Nanobody design against UPF0237 protein BTN85_0078

The target was UPF0237 protein BTN85_0078, or possibly one domain of it.

Target sequence: MTKGDIVVITVQGPDHPGIVASVTSILAEHNVNIEDISQTVDRDIFTMLLFADVEGSDTSFKNLKEKLKNEGEKQGVTVQLQYEEIFRQMHRV

Starting nanobody, numbered sequentially along the chain: QLQLVESGGGLVQAGGSMRLSCAASRNIILSFMGWHRQAPGKQRELVAKILARRTDYADSVKGRFTISRDNTKNTVYLQMNSLKVEDTAVYYCAAIDVLTEELYWGQGTQVTVSS

A model of the two together, with the target as the first chain:
């Protein structure tokens, strides 16, 4: 299932309470629906991969990307946002 | 830098089963993993791919092959059941780092299916 509105959000950095809440609160604020989450902690480093649908978003991709980046900086983690489509192409011959 | 080492290939009779392993040199949570294969005289083709829990398969292997991952061992598997002579190929593990978008390949493992 790939729609033109699926984004991949990655989070990585020192683990602490509140990282997930901070990221998902921004998504909820902008009506972005979470489709799937995968996460782990390894030697105190938090890693998360999140799939979200931005079809209902009340903000632009650029603004959402900047908000997530800024929240990551506040939380001491790196947050990236990209359309899923770019990654689907990478496993082609 | 990410290194990938495939293992588990060999000779198997048609109708048999085999499991391939791909050991990664670091954490693969943010890696878009895939298995590709190249049969003699043919172009390399995607067999299966996995990102988190999202999987996809080539039509020719759907229902017979299963890709899976064990993040605690930094390892991806390809379970191959009901093998056919047509599955004979060198199988390559591939990874795309979703942060850097770099593509990495293993050296490959030979799978030979005899009738």
């Amino acid at each position: 299932m790939t729609k033109g509105d699926i984004v991949v959000i990655t989070v990585q950095g020192p683990d602490h309470p509140g990282i997930v809440a901070s990221v998902t609160s921004i998504l909820a604020e902008h009506n972005v629906n979470i489709e799937d989450i995968s996460q782990t902690v390894d030697r105190d480093i938090f890693t998360m991969l999140l799939f979200a649908d931005v079809e209902g978003s009340d903000t632009s991709f650029k603004n959402l990307k900047e908000k997530l980046k800024n929240e990551g900086e506040k939380q001491g983690v790196t947050v990236q946002l990209q359309y899923e489509e770019i990654f689907r192409q990478m496993h082609r011959v | 830098q990410l290194q990938l080492v495939e293992s588990g290939g060999g000779l198997v009779q048609a109708g048999g089963s085999m499991r391939l392993s791909c050991a990664a040199s670091r954490n693969i949570i943010l890696s878009f993993m895939g298995w590709h294969r190249q049969a003699p005289g043919k172009q390399r083709e995607l067999v299966a791919k996995i990102l988190a829990r999202r999987t996809d398969y080539a039509d020719s292997v759907k229902g017979r092959f299963t890709i899976s991952r064990d993040n605690t061992k930094n390892t991806v598997y390809l379970q191959m059941n009901s093998l056919k002579v047509e599955d004979t190929a060198v199988y390559y593990c591939a990874a795309i780092d979703v942060l850097t978008e770099e593509l990495y390949w293993g050296q490959g493992t030979q799978v030979t299916v005899s009738s």

All structures and binding effects were computed rather than measured, so they may be mistaken.

The first mutant carried I29T in CDR1 and L51T in CDR2, and it scored below the starting nanobody, which remained the working design. Binder Ile29 had rested on target Thr40 and Thr47, and binder Leu51 on target Leu49 and Phe51. The mutant could not be placed reliably, perhaps because the threonines offered less nonpolar surface.

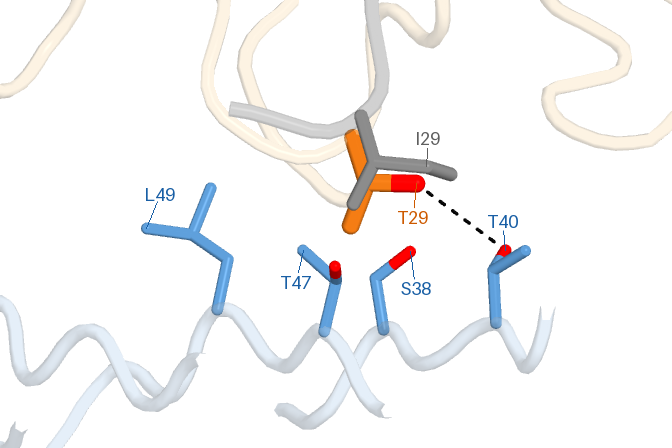
I29T is shown with the old side chain in gray, the new one in orange, and target Ser38, Thr40, Thr47 and Leu49 in blue. Dashes in these pictures mark polar contacts in a single prediction; the text follows the consensus of the predictions, so the two can differ.

With L30F and F32P in CDR1, the nanobody ranked lower. Its Leu30 had lain against target Thr10, Thr47 and Leu49, and its Phe32 against target Phe87 and His91. No dependable pose emerged. Phenylalanine may have been too bulky, or proline may have distorted the loop.

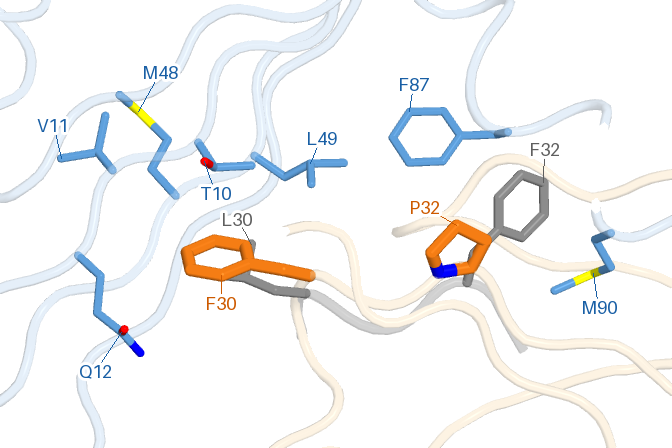
L30F and F32P appear with target Thr10, Leu49, Phe87 and Met90.

Combining F32Y in CDR1 with V98Q in CDR3 lowered predicted affinity. Both original side chains had touched target Phe87. Adding polar groups beside that ring may have been costly, though the new arrangement was too uncertain to tell.

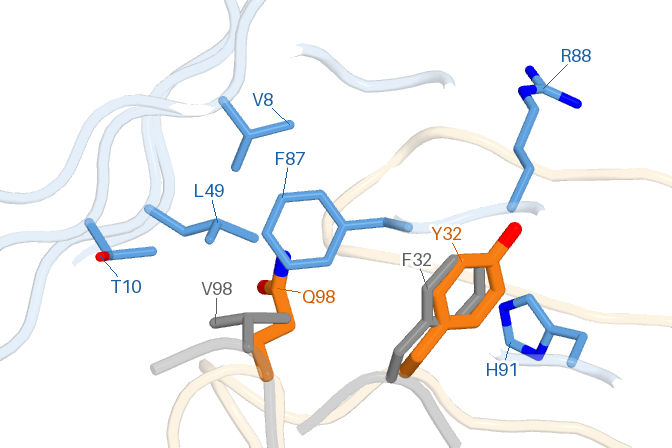
F32Y and V98Q are drawn near target Thr10, Phe87 and His91.

M33K in CDR1 with R54A in CDR2 scored far below the working design. Binder Met33 had only grazed target His91, whereas binder Arg54 had leaned on target Phe51 and formed a salt bridge with Glu84. Alanine cannot supply that charge, but without a trustworthy pose or separate swaps, the cause stayed open.

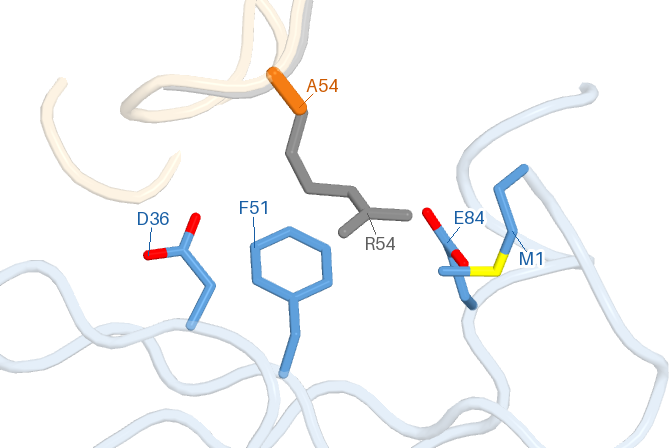
R54A is overlaid on the earlier design's pose beside target Asp36, Phe51 and Glu84.

The CDR2 swaps K49G and L51V were predicted to be tolerated, with no real gain, and were not kept. Binder Gly49 lost most of the lysine's contact with target His91, while binder Val51 held target Phe51 but no longer reached Leu49. Those lost contacts seemed dispensable in this background.

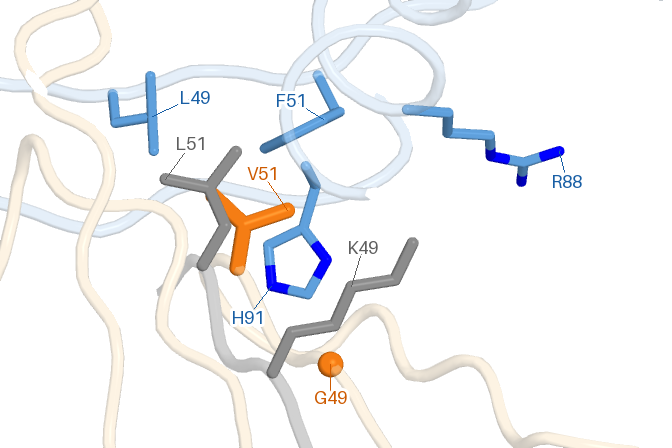
K49G and L51V are shown with target Leu49, Phe51, Arg88 and His91.

A mutant bearing M33E and R54V underperformed in silico. Its binding geometry was unresolved, but valine could not have reproduced the salt bridge from binder Arg54 to target Glu84. This again suggested a role for the arginine, although a new charge at binder position 33 could also explain both setbacks.

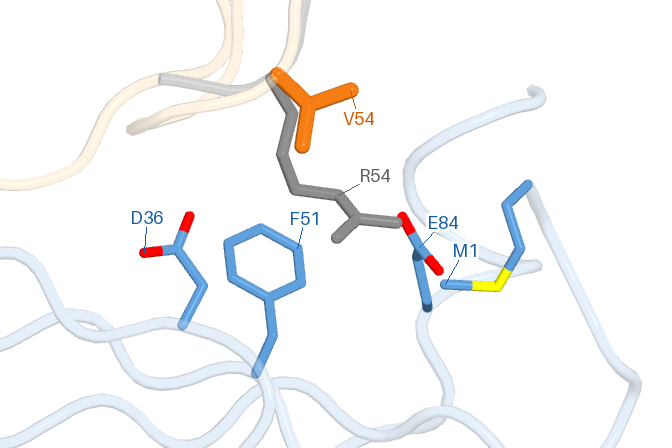
R54V is laid onto the earlier design's pose near target Asp36, Phe51 and Glu84.

L30N together with V98F was predicted to be damaging. The original binder leucine had covered target Thr10, Thr47 and Leu49, and the valine had met target Phe87. No reliable complex was found. Asparagine was plausibly too polar for its site, or phenylalanine too large.

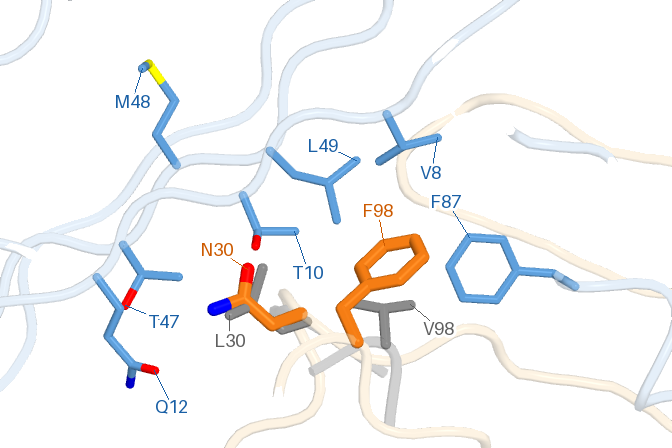
L30N and V98F appear among target Thr10, Thr47, Leu49 and Phe87.

The CDR3 pair A94S and L99G ranked level with the working design and was set aside. Binder Ser94 brushed target His91, where alanine had made no steady contact. Binder Gly99 traded the leucine's packing on target Thr10 for a backbone hydrogen bond to Gln80, possibly an even exchange.

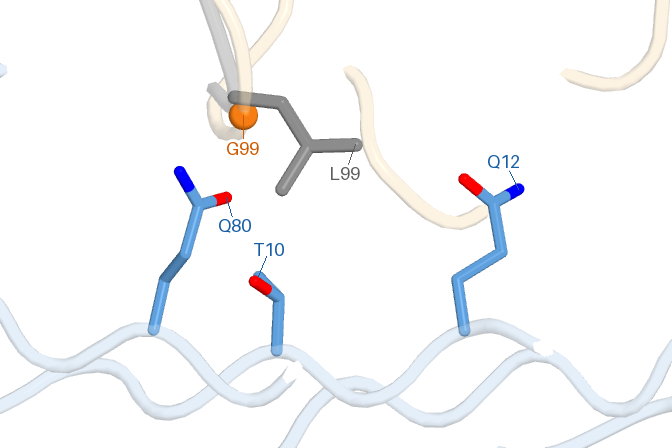
L99G is shown beside target Thr10, Gln12 and Gln80.

L51F in CDR2 and I96V in CDR3 left predicted affinity about the same, and neither was retained. The new ring kept target Leu49 and Phe51 and added Phe87, while the valine contacted target Val93 in place of Met90 and His91. The pose shifted, bringing binder Ile29 onto target Gln39 and binder Phe32 onto target Arg88 and Val93. Binder Lys49 and Leu99, however, left target His91 and Thr10 respectively, so gains and losses may have cancelled.

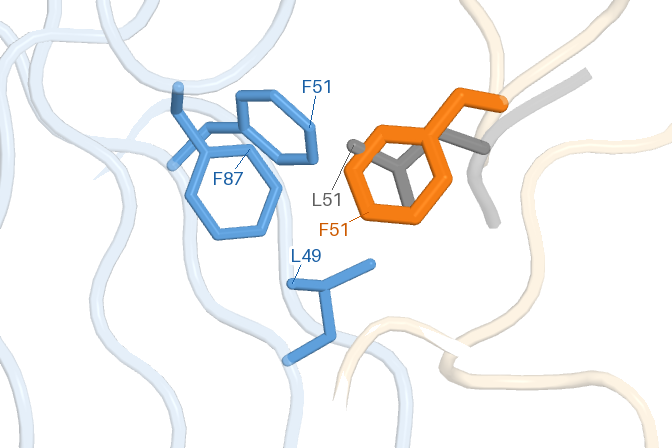
L51F is drawn with target Leu49, Phe51 and Phe87.

R53F in CDR2 with L99I in CDR3 scored on a par with the working design, which stayed unchanged. Binder Phe53 gave up the arginine's salt bridge to target Asp36 and found no steady partner. Binder Ile99 only skimmed target Thr10, where leucine had packed, along with Gln12 and Gln80. The bridge therefore appeared inessential.

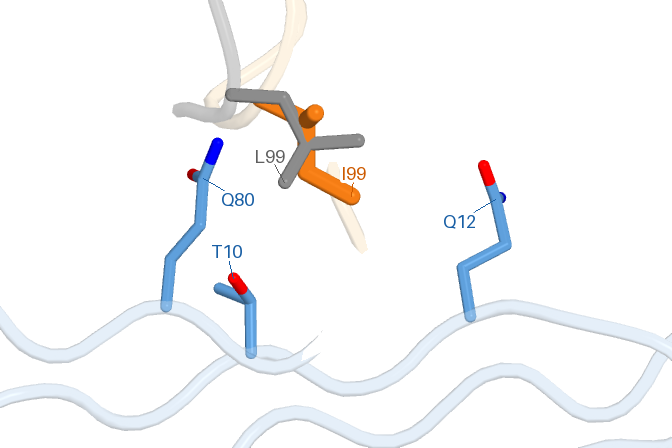
L99I appears next to target Thr10, Gln12 and Gln80.

The CDR3 mutant with A94T and V98R ranked lower. Binder Ala94 had lacked a steady partner, while binder Val98 had sat against target Phe87. The new pose was uncertain, but glutamine, phenylalanine and arginine at position 98 had now each accompanied a decline. That hinted at a preference for a small nonpolar residue, though each came with another swap.

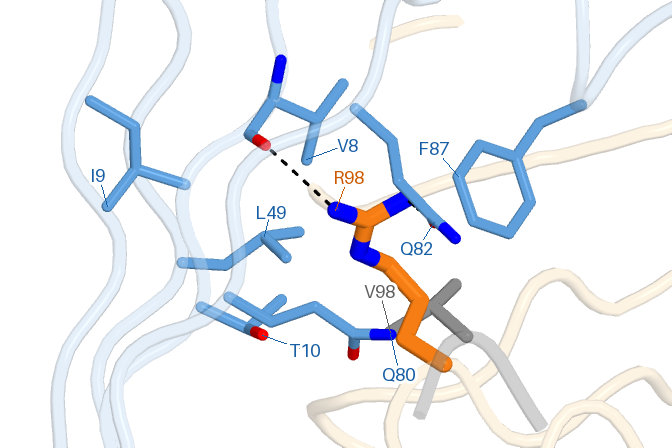
V98R is shown among target Thr10, Leu49, Gln82 and Phe87.

L30I and F32I in CDR1 scored far above the working design, and both were carried forward. Binder Ile30 preserved the leucine's contacts with target Thr10, Thr47 and Leu49. Binder Ile32 kept target Phe87 but exchanged His91 for Ile86 and Met90. Elsewhere, binder Asn27, His36 and Lys49 gained packing on target Thr40, Met90 and Phe87 respectively. A compact aliphatic side chain may have fitted this hydrophobic helix face better than a ring, although neither swap was tested alone.

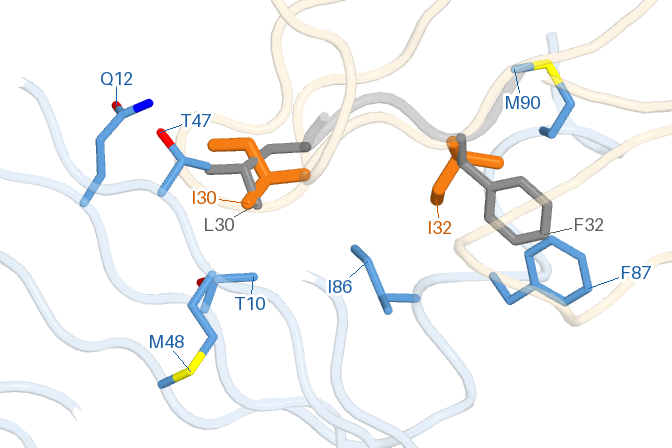
L30I and F32I are drawn with target Thr10, Thr47, Ile86, Phe87 and Met90.

On this new background, L51V with L99T ranked far lower. Binder Val51 touched target Leu49, Phe51 and Phe87, just as the leucine now did. Binder Thr99 kept target Thr10 and Gln80 but lost Gln12 and Thr78. These modest changes did not explain so large a drop, especially since L51V and other swaps at position 99 had been tolerated earlier.

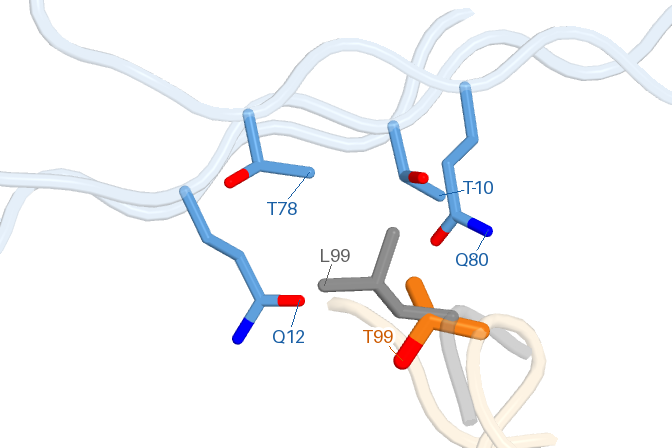
L99T is shown near target Thr10, Gln12, Thr78 and Gln80.

A52G in CDR2 with L99P in CDR3 outperformed the working design in silico and replaced it. Binder Ala52 had packed against target Phe51, whereas glycine merely brushed it and Leu49. Binder Pro99 retained only light contact with target Thr10 and Gln80, and binder Glu101 lost a hydrogen bond to target Gln82. Thinner contacts did not account for the gain. Since glycine frees a backbone and proline restricts it, loop shape may have mattered.

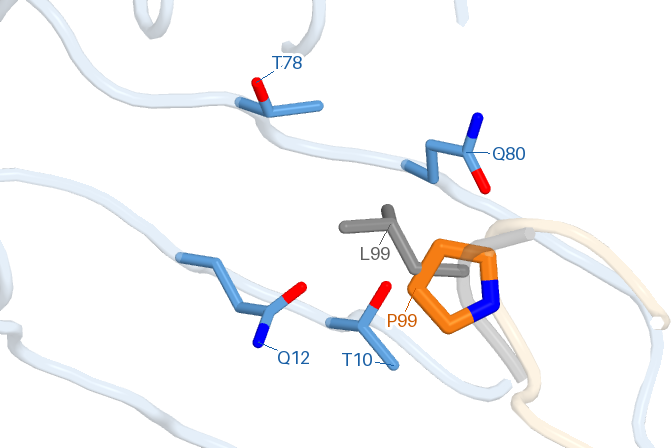
L99P appears with target Thr10, Gln12, Thr78 and Gln80.

Predicted affinity was far lower with I32K and G52F. Binder Lys32 still lay on target Phe87 and Met90 and hydrogen-bonded to the Phe87 backbone, but lost Ile86. Binder Phe52 packed against target Asp36, Ser38 and Phe51, and binder Lys49 gained a hydrogen bond to the backbone of target Arg88. Meanwhile, binder Ile29 left target Ser38, and binder His36 lost both target Val93 and its hydrogen bond to the Met90 backbone. A charge on the hydrophobic helix face, or a ring replacing flexible glycine, may have outweighed the added contacts.

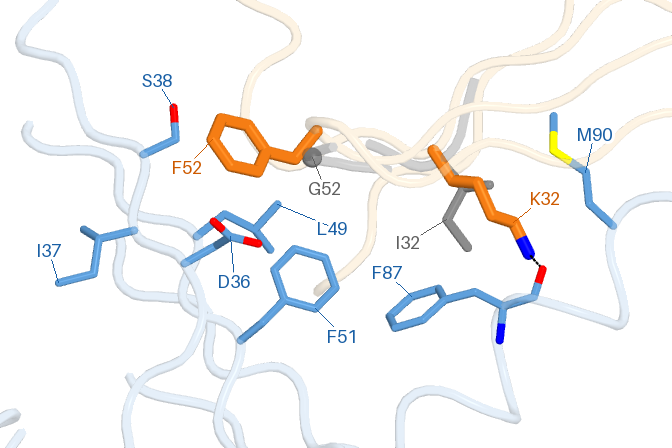
I32K and G52F are shown with target Asp36, Ser38, Phe51, Phe87 and Met90.

K49F in CDR2 and A94Y in CDR3 were together predicted to be severely damaging. Binder Lys49 had packed on target Phe87 and Met90 and hydrogen-bonded to the Phe87 backbone, and binder Ala94 had also touched Met90. Both new rings met target His91 instead, the tyrosine hydrogen-bonding to it and the phenylalanine also reaching Arg88. In the shifted pose, binder Ile32 exchanged target Ile86 and Met90 for His91, and binder Ile29 lost target Gln39. Target Arg88 gained a salt bridge with binder Asp56 but sat near the like charge of binder Arg54. The added bulk probably displaced the helix from its seat.

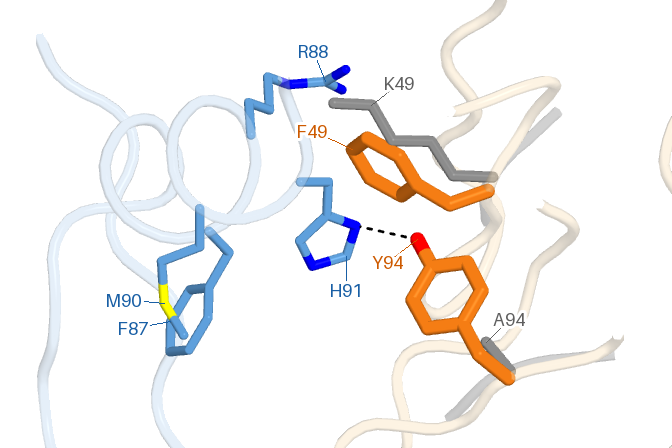
K49F and A94Y are drawn beside target Phe87, Arg88, Met90 and His91.

I29L in CDR1 with R53S in CDR2 ranked about the same and was not adopted. Binder Leu29 kept target Ser38, Gln39 and Thr47 while trading Thr40 for Met48. Binder Ser53 replaced the salt bridge to target Asp36 with a hydrogen bond, again suggesting that this charge was optional.

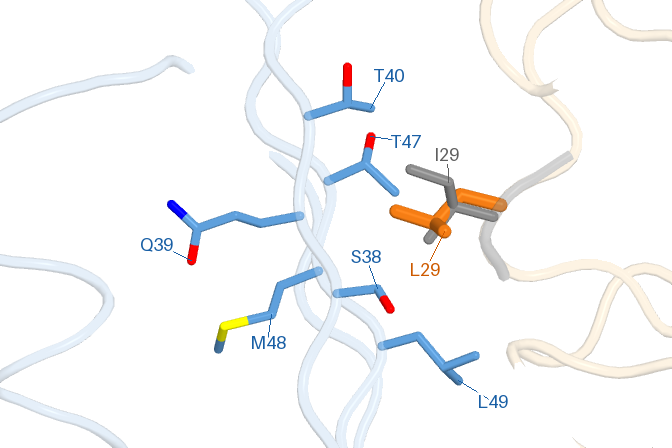
I29L appears among target Ser38, Gln39, Thr40, Thr47 and Met48.

The best design overall carried L30I, F32I, A52G and L99P. It ranked far higher than the start, and its interface was predicted with moderate confidence.

Final sequence: QLQLVESGGGLVQAGGSMRLSCAASRNIIISIMGWHRQAPGKQRELVAKILGRRTDYADSVKGRFTISRDNTKNTVYLQMNSLKVEDTAVYYCAAIDVPTEELYWGQGTQVTVSS

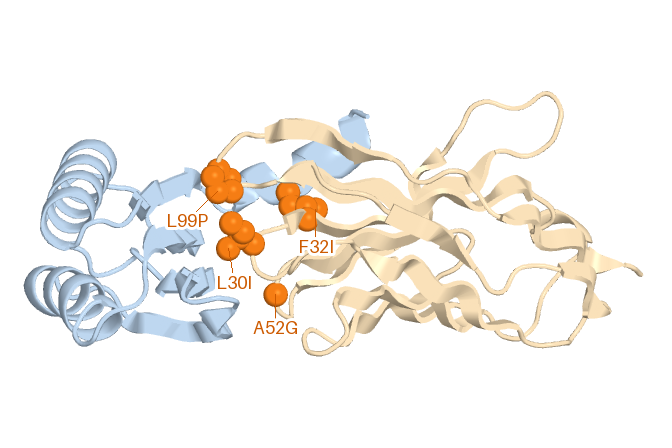
The whole final complex is shown with the target in pale blue, the binder in pale orange and the side chains changed from the start as orange spheres.

For this target, the predictions favored aliphatic side chains in CDR1: isoleucine or leucine at binder position 29 and isoleucine at 30 against the target's strands, with isoleucine at 32 against target Ile86, Phe87 and Met90. Binder His36, Leu46, Lys49, Ala94 and Ile96 also surrounded target Met90, the histidine and lysine adding hydrogen bonds to the helix backbone. Nonpolar binder Leu51 covered target Leu49, Phe51 and Phe87, and positively charged binder Arg54 paired with target Glu35 and Glu84. A small valine was favored at binder position 98, as were Gly52 and Pro99 taken together, while position 53 was permissive.

The patterns to avoid, all inferred from paired swaps, were polar or charged residues at binder positions 29, 30, 32 and 33, loss of Arg54, larger residues at 98, aromatic rings at 49 and 94 together, and valine at 51 combined with threonine at 99. Overall, the predictions favored a close hydrophobic fit around target Phe87 and Met90 over simply adding contacts.